The target is the CRISPR-associated protein Cas5/DevS, subtype MYXAN, from Leptospira interrogans.

Target sequence: MDPLILYYEIPIASFRPYQSREYQDSYPVPPPSTLIGMSLSLCGLSMDHRKFFSSCEMCSAVADSNPARSTVLRRMRRLGDSGRDPKQRRPEYQELVTGIRGIVAYRGLPAELAKPMKTVLTTPEKIIRYGGLSLGESSFLVDVIRLFELPDTTQSNWSWLIPDMKGSLDLPVWIDINSSSLTSKMRFSFQSAEGIPENAWFKLRPS

Starting binder sequence: MTIAEQYLAELQELLDEAGDEPELRQNIRNVMELVRNMERVGMLTPEAQGFVDGYIQEFRDYIEALRRQ

Modelled complex:
Amino acid sequence: MDPLILYYEIPIASFRPYQSREYQDSYPVPPPSTLIGMSLSLCGLSMDHRKFFSSCEMCSAVADSNPARSTVLRRMRRLGDSGRDPKQRRPEYQELVTGIRGIVAYRGLPAELAKPMKTVLTTPEKIIRYGGLSLGESSFLVDVIRLFELPDTTQSNWSWLIPDMKGSLDLPVWIDINSSSLTSKMRFSFQSAEGIPENAWFKLRPS
Amino acid sequence: MTIAEQYLAELQELLDEAGDEPELRQNIRNVMELVRNMERVGMLTPEAQGFVDGYIQEFRDYIEALRRQ
Repeated sequence: MDPLILYYEIPIASFRPYQSREYQDSYPVPPPSTLIGMSLSLCGLSMDHRKFFSSCEMCSAVADSNPARSTVLRRMRRLGDSGRDPKQRRPEYQELVTGIRGIVAYRGLPAELAKPMKTVLTTPEKIIRYGGLSLGESSFLVDVIRLFELPDTTQSNWSWLIPDMKGSLDLPVWIDINSSSLTSKMRFSFQSAEGIPENAWFKLRPS
Repeated sequence: MTIAEQYLAELQELLDEAGDEPELRQNIRNVMELVRNMERVGMLTPEAQGFVDGYIQEFRDYIEALRRQ
């Protein structure tokens, strides 16, 4: 079965670890759970529809596995008077990653998802410019999203996320609706390739 | 003048106005680097510009609040 492949660009994002409240490091890539949320948001579908992803395989890649980062002081609040003393503020830092170019691919995607997704991507006025949220803590801005085919001249190599129990990157792949702190995670490593490596595909498990 | 150059010029003006505020100055410089990073990869789009506009307005509000103390 031919995969459904999406190319996306995210100029600025913070992909927050779920329980990191005070010092908010970002994952260097959109986690699979975020990409599922983006795909549903693209179609105007609620998270109740993510059950349809459990019947398919998924993989993803980025053009640059080490994107530029910047830590900004988001807002200097928490002062009790109208004069505001900046030195007494409780800092709120946000790590931003920039310049994300990526691919997400699905194979075996049921018609309930594949049909709406293709319809939206062929009717550009319905494209969601602001992406969905996966854990309620992540935010990102999706600027470009389109159907894609590999290999392509746009990017000669991609850094694929390969499931790897020894991998250094531990990403949320499925969100437990009843306990978001118990979201399903997988470990990944990067592998450079022009096309989709067969070992990049993994199945989503809702529970 | 490119949009990136306009932003960097505006941020430089804010940096000059920041005075002896090391955290504010560093945060302005961090946003300047954000602009450069997006320009370098060709992603300083209208939506990304909205993020930059928000930071610039926060810097202006902060400087104005300092002047009223």

All structures and outcomes here are computed, not measured, and reflect how a prediction rates each variant's interface.

## Variant 1: L34K, T45Y, F51A

Q: What happens when the starting binder takes L34K, T45Y and F51A together?

A: It is predicted to bind far worse, with no reliable placement on the target. In the start, binder L34 rests against target L96 and T98, binder T45 hydrogen-bonds to target D143, and binder F51 touches target I12. Disrupting any of these could be responsible. The start remains the incumbent.

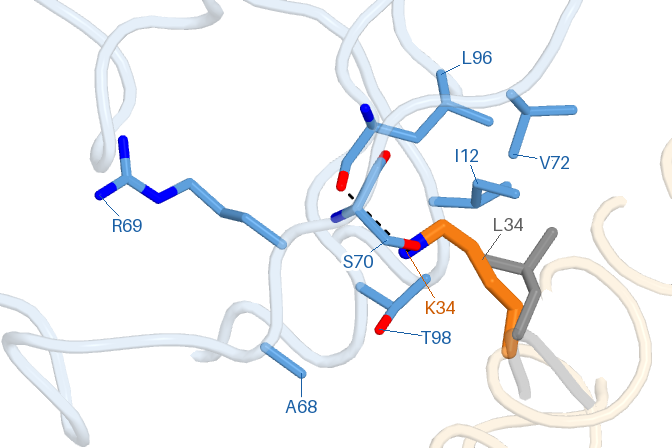
L34K near target I12, L96 and T98, with the old side chain gray, the new one orange and target residues blue. The close-ups each come from a single predicted structure, whose polar contacts are dashed; the text goes by what most predictions agree on, which may be fewer bonds.

## Variant 2: E47S

Q: How does E47S, in the binder's third helix, fare?

A: It comes out far ahead in the prediction and becomes the incumbent. Glutamate forms a salt bridge with target R129 but lies near the negative target D143. Serine gives up the bridge, keeps contact with target L141 and hydrogen-bonds to D143. Replacing repulsion with a hydrogen bond probably explains the gain, though contacts also shift elsewhere.

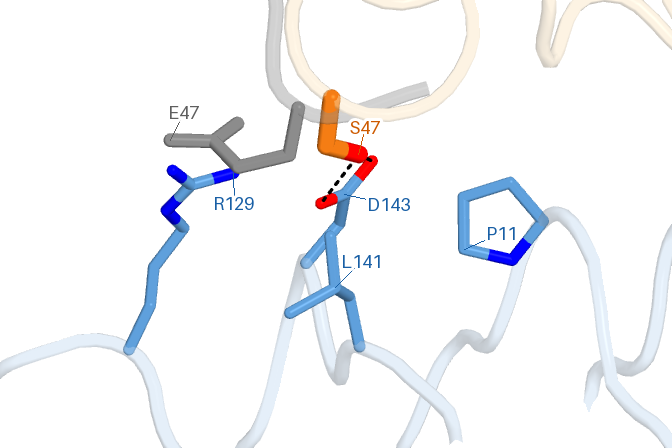
E47S beside target R129, L141 and D143.

## Variant 3: E21I, V41Q, Y62Q

Q: What do E21I, V41Q and Y62Q do in combination?

A: They give a better predicted binder, and all three carry forward. On helix 2, binder Q41 keeps valine's backbone hydrogen bond to target R101 and adds hydrogen bonds to target T98 and G99. Binder position 21 loses a salt bridge with target R84, and position 62 loses packing against target M76 and L79. The new bonds may outweigh these losses, but this variant cannot separate the changes.

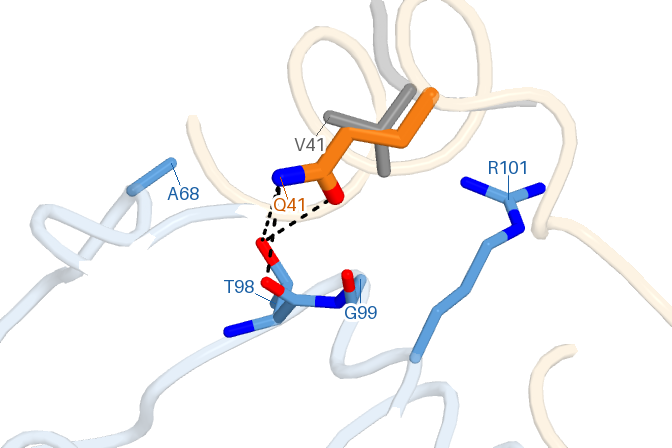
V41Q with target T98, G99 and R101.

## Variant 4: M38L

Q: Does M38L, on binder helix 2, alter the prediction?

A: Predicted binding is about the same, so the incumbent stays. Leucine keeps methionine's contacts with target I12 and T98 and adds target P11, suggesting that either nonpolar side chain suits this patch.

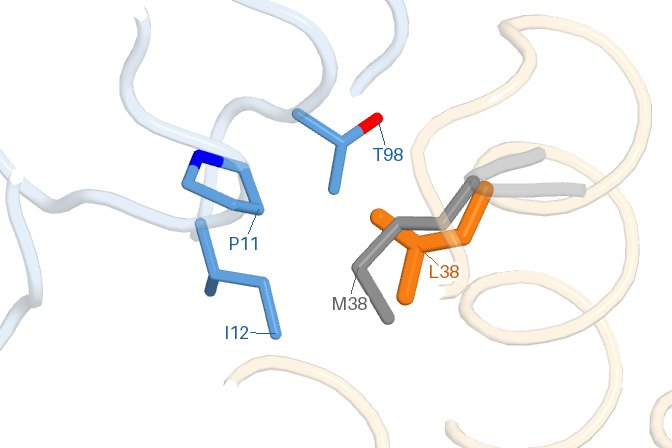
M38L against target P11, I12 and T98.

## Variant 5: E33Q, S47E, E58K

Q: Where do E33Q, S47E and E58K leave the binder?

A: It comes out far behind in the prediction, without a dependable bound arrangement. In the incumbent, binder E33 only grazes the target and E58 has no stable partner. S47E reverses an earlier gain, presumably returning negative charge beside target D143, though the other changes may contribute.

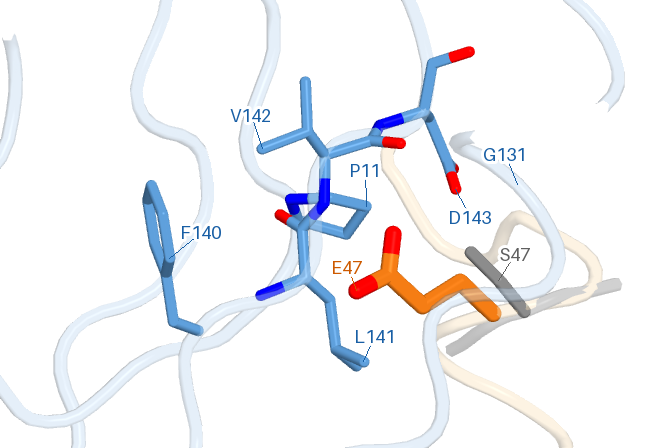
S47E near target L141 and D143, with the variant overlaid on the earlier design's pose.

## Variant 6: N30E

Q: What is the effect of N30E on binder helix 2?

A: The prediction is roughly level, and the change is not kept. Like asparagine, glutamate lies against target T71 and hydrogen-bonds to its backbone. The bond from the binder's backbone to target S70 disappears at little apparent cost.

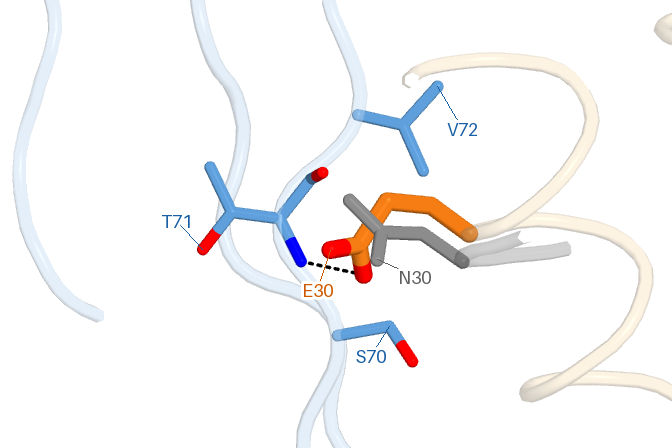
N30E alongside target S70, T71 and V72.

## Variant 7: A48L

Q: How does the binder respond to A48L in helix 3?

A: The change is computed to be strongly unfavorable, and no convincing complex emerges. Alanine only brushes target P11, but light contact need not mean spare room. Leucine may crowd the target or the binder's own helices.

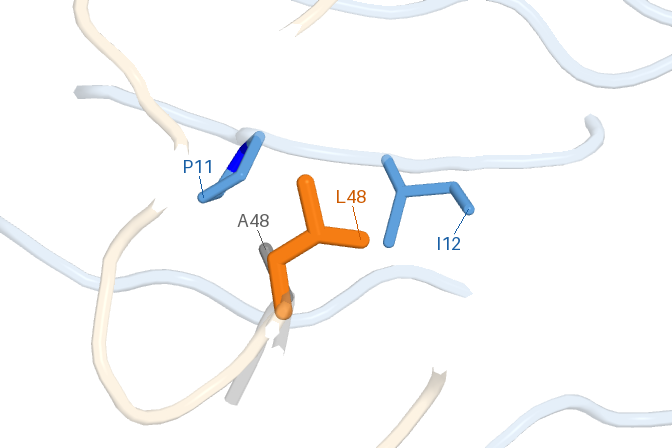
A48L near target P11 and I12.

## Variant 8: N27T, N37Y, Q41N

Q: What follows from N27T, N37Y and Q41N, all on binder helix 2?

A: This is a far poorer predicted binder, whose position on the target is uncertain. In the incumbent, binder N27 hydrogen-bonds to the target backbone at L73, and binder Q41 does so at T98 and G99. Shorter side chains may not reach, while tyrosine may be too bulky where binder N37 meets target A68. No single change can be blamed.

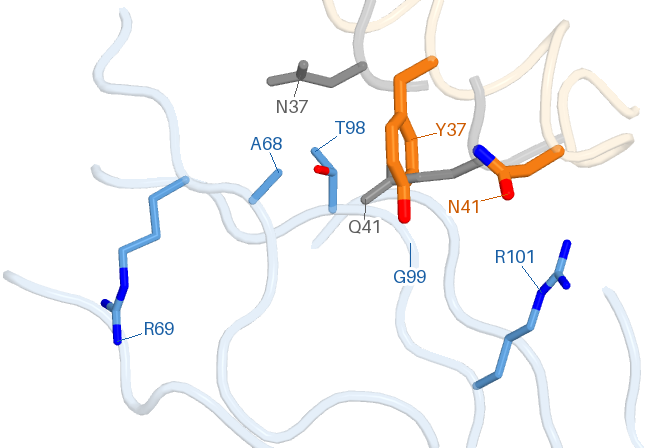
Q41N and N37Y with target A68, T98, G99 and R101.

## Variant 9: E23D

Q: How does E23D, early in binder helix 2, compare?

A: It is predicted to bind about as well and is not adopted. Glutamate just skims target L73, and the shorter aspartate has no lasting contact, so there seems to be little to lose.

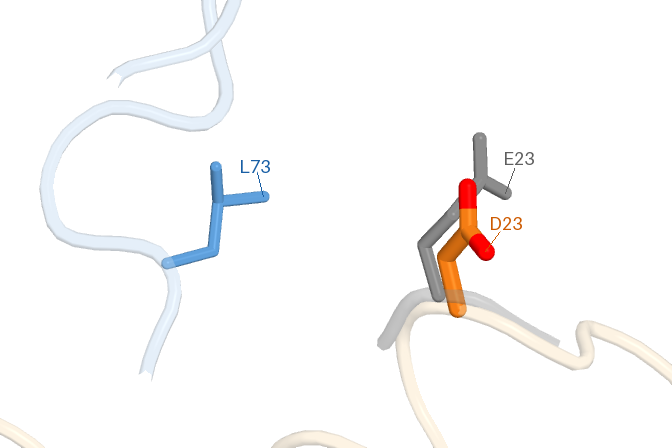
E23D near target L73.

## Variant 10: Y55W

Q: What does Y55W do on binder helix 3?

A: It is computed to be roughly neutral, and tyrosine stays. Tyrosine lies against target V72 and R74, hydrogen-bonding to the latter, whereas tryptophan settles on target I12 and L96. One set of contacts apparently compensates for the other.

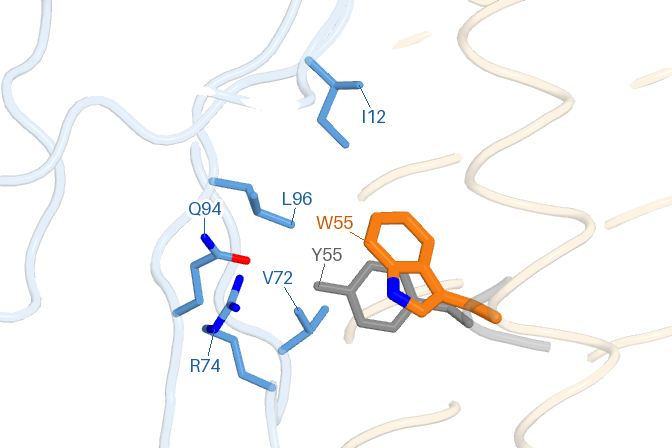
Y55W among target I12, V72, R74 and L96.

## Variant 11: N30D

Q: How does the binder fare with N30D?

A: It is predicted to bind worse. Aspartate touches target V72 but loses asparagine's hydrogen bonds with target S70 and T71. Since glutamate is tolerated here, charge alone is an unlikely cause. Aspartate may suffer from having neither asparagine's hydrogen-bond donor nor glutamate's reach.

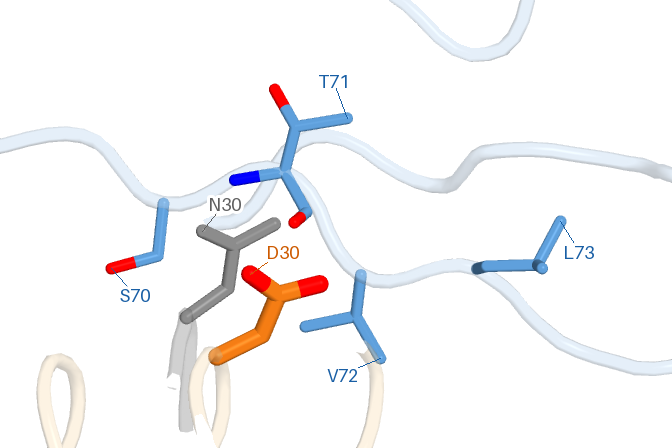
N30D beside target S70, T71 and V72.

## Variant 12: Q41V

Q: What happens when Q41V restores the binder's original valine?

A: The reversal is computed to be unfavorable. Valine makes only glancing contact with target G99, and the hydrogen bonds to target T98, G99 and R101 are gone. This isolates the value of binder Q41, probably a matter of its long, polar side chain reaching the target backbone.

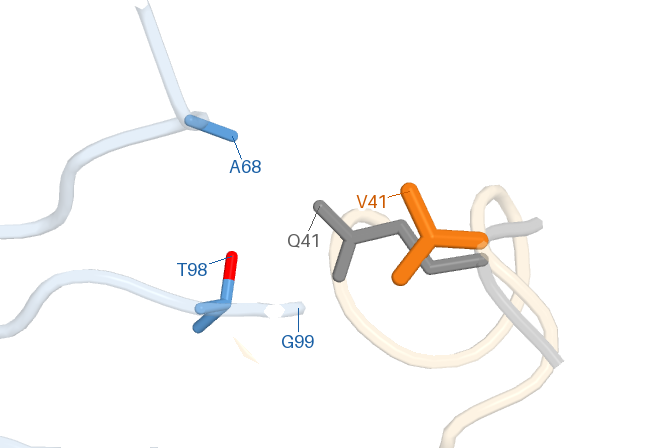
Q41V next to target T98 and G99.

## Variant 13: Q62Y

Q: And when Q62Y restores the original tyrosine on binder helix 3?

A: The variant is predicted to bind better and becomes the incumbent. Glutamine has no consistent partner, while tyrosine nestles against target M76, R77 and R78. Its ring plausibly offers a broad surface to these long side chains. Variant 3 therefore seems to gain despite Y62Q.

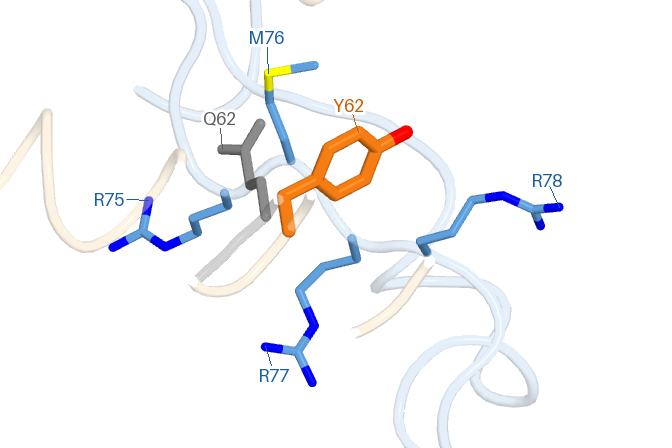
Q62Y with target M76, R77 and R78.

## Variant 14: E58I

Q: What does E58I, a turn earlier on that helix, bring?

A: It makes a poorer predicted binder. In the current incumbent, binder E58 forms a salt bridge with target R74. Isoleucine trades this for nonpolar contact with target M76, which apparently does not repay the lost charge pair.

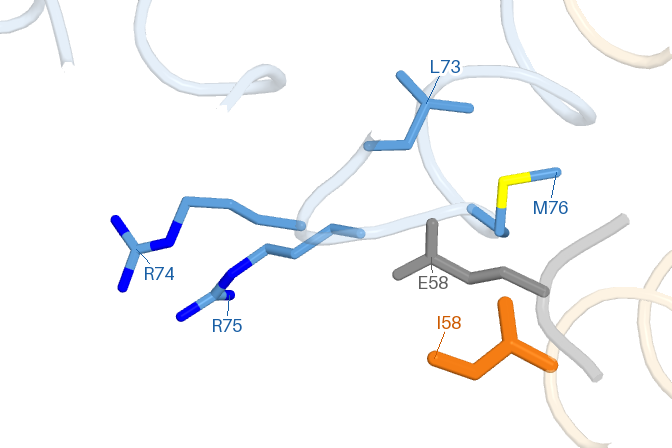
E58I near target R74 and M76.

## Variant 15: M38D

Q: Where does M38D on binder helix 2 stand?

A: It comes out far behind in the prediction. Aspartate touches target P11 and T98 and hydrogen-bonds to the target backbone at G99, but loses methionine's contact with target I12. Binder Q41 also lets go of target T98. Burying a charge in this largely nonpolar patch probably costs more than the new bond returns.

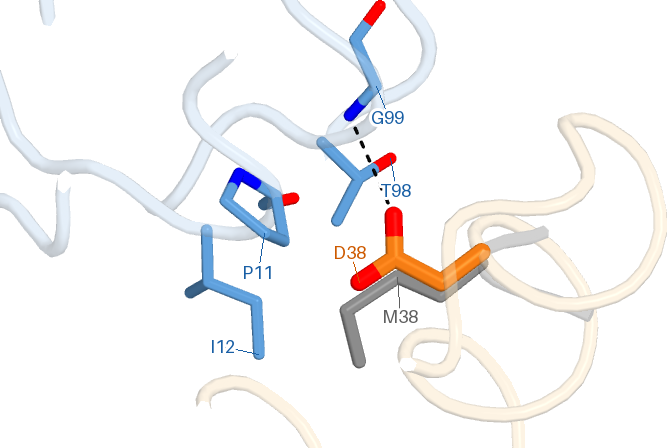
M38D among target P11, I12, T98 and G99.

## Variant 16: E10I, P22E, M38L

Q: What results from combining E10I, P22E and M38L in the binder?

A: The set is computed to be unfavorable. Binder positions 10 (helix 1) and 22 (helix 2) have no persistent target contact before or after. Binder L38, roughly neutral alone in variant 4, again meets target P11, I12 and T98. The contacts do not clearly explain the decline.

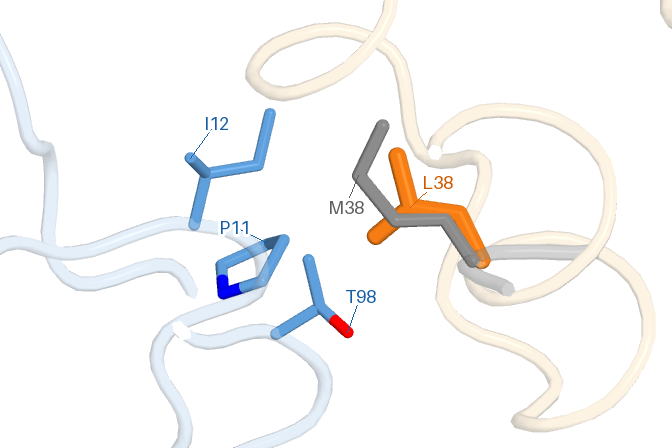
M38L with target P11, I12 and T98.

## The final design

Variant 13 is the best overall. It differs from the start by E21I, V41Q and E47S, and is predicted to bind far better.

Final sequence: MTIAEQYLAELQELLDEAGDIPELRQNIRNVMELVRNMERQGMLTPSAQGFVDGYIQEFRDYIEALRRQ

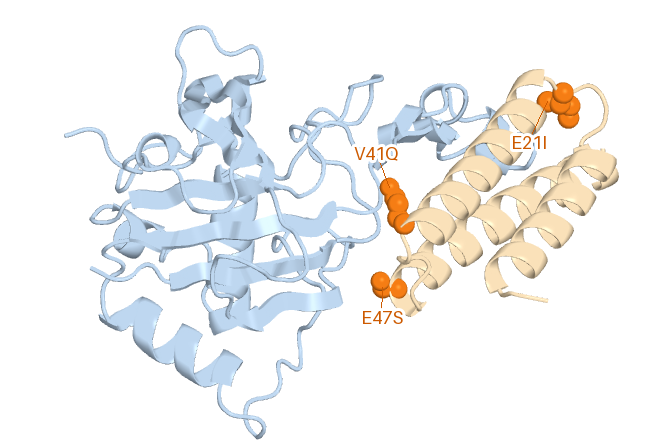
The final complex, with the target pale blue, the binder pale orange and side chains that differ from the start as orange spheres.

## What this target wants

The predictions favor a nonpolar center, with binder L34, M38, F51 and Y55 covering the surface around target I12, V72, L96 and T98. Leucine at binder position 38 or tryptophan at 55 serves about equally well.

Around that center, they favor well-placed polar groups: binder Q41 for target T98 and G99, a small, uncharged binder S47 for target D143, and asparagine or glutamate at binder position 30 for target T71. Binder N27 and T45 add hydrogen bonds, though neither is tested alone. Farther along helix 3, an acid at 58 suits target R74, and an aromatic ring at 62 suits target M76 through R78.

In the binder, the predictions argue against aspartate at 30 or 38, glutamate at 47, a bulky leucine at 48, and nonpolar replacements for Q41 or E58.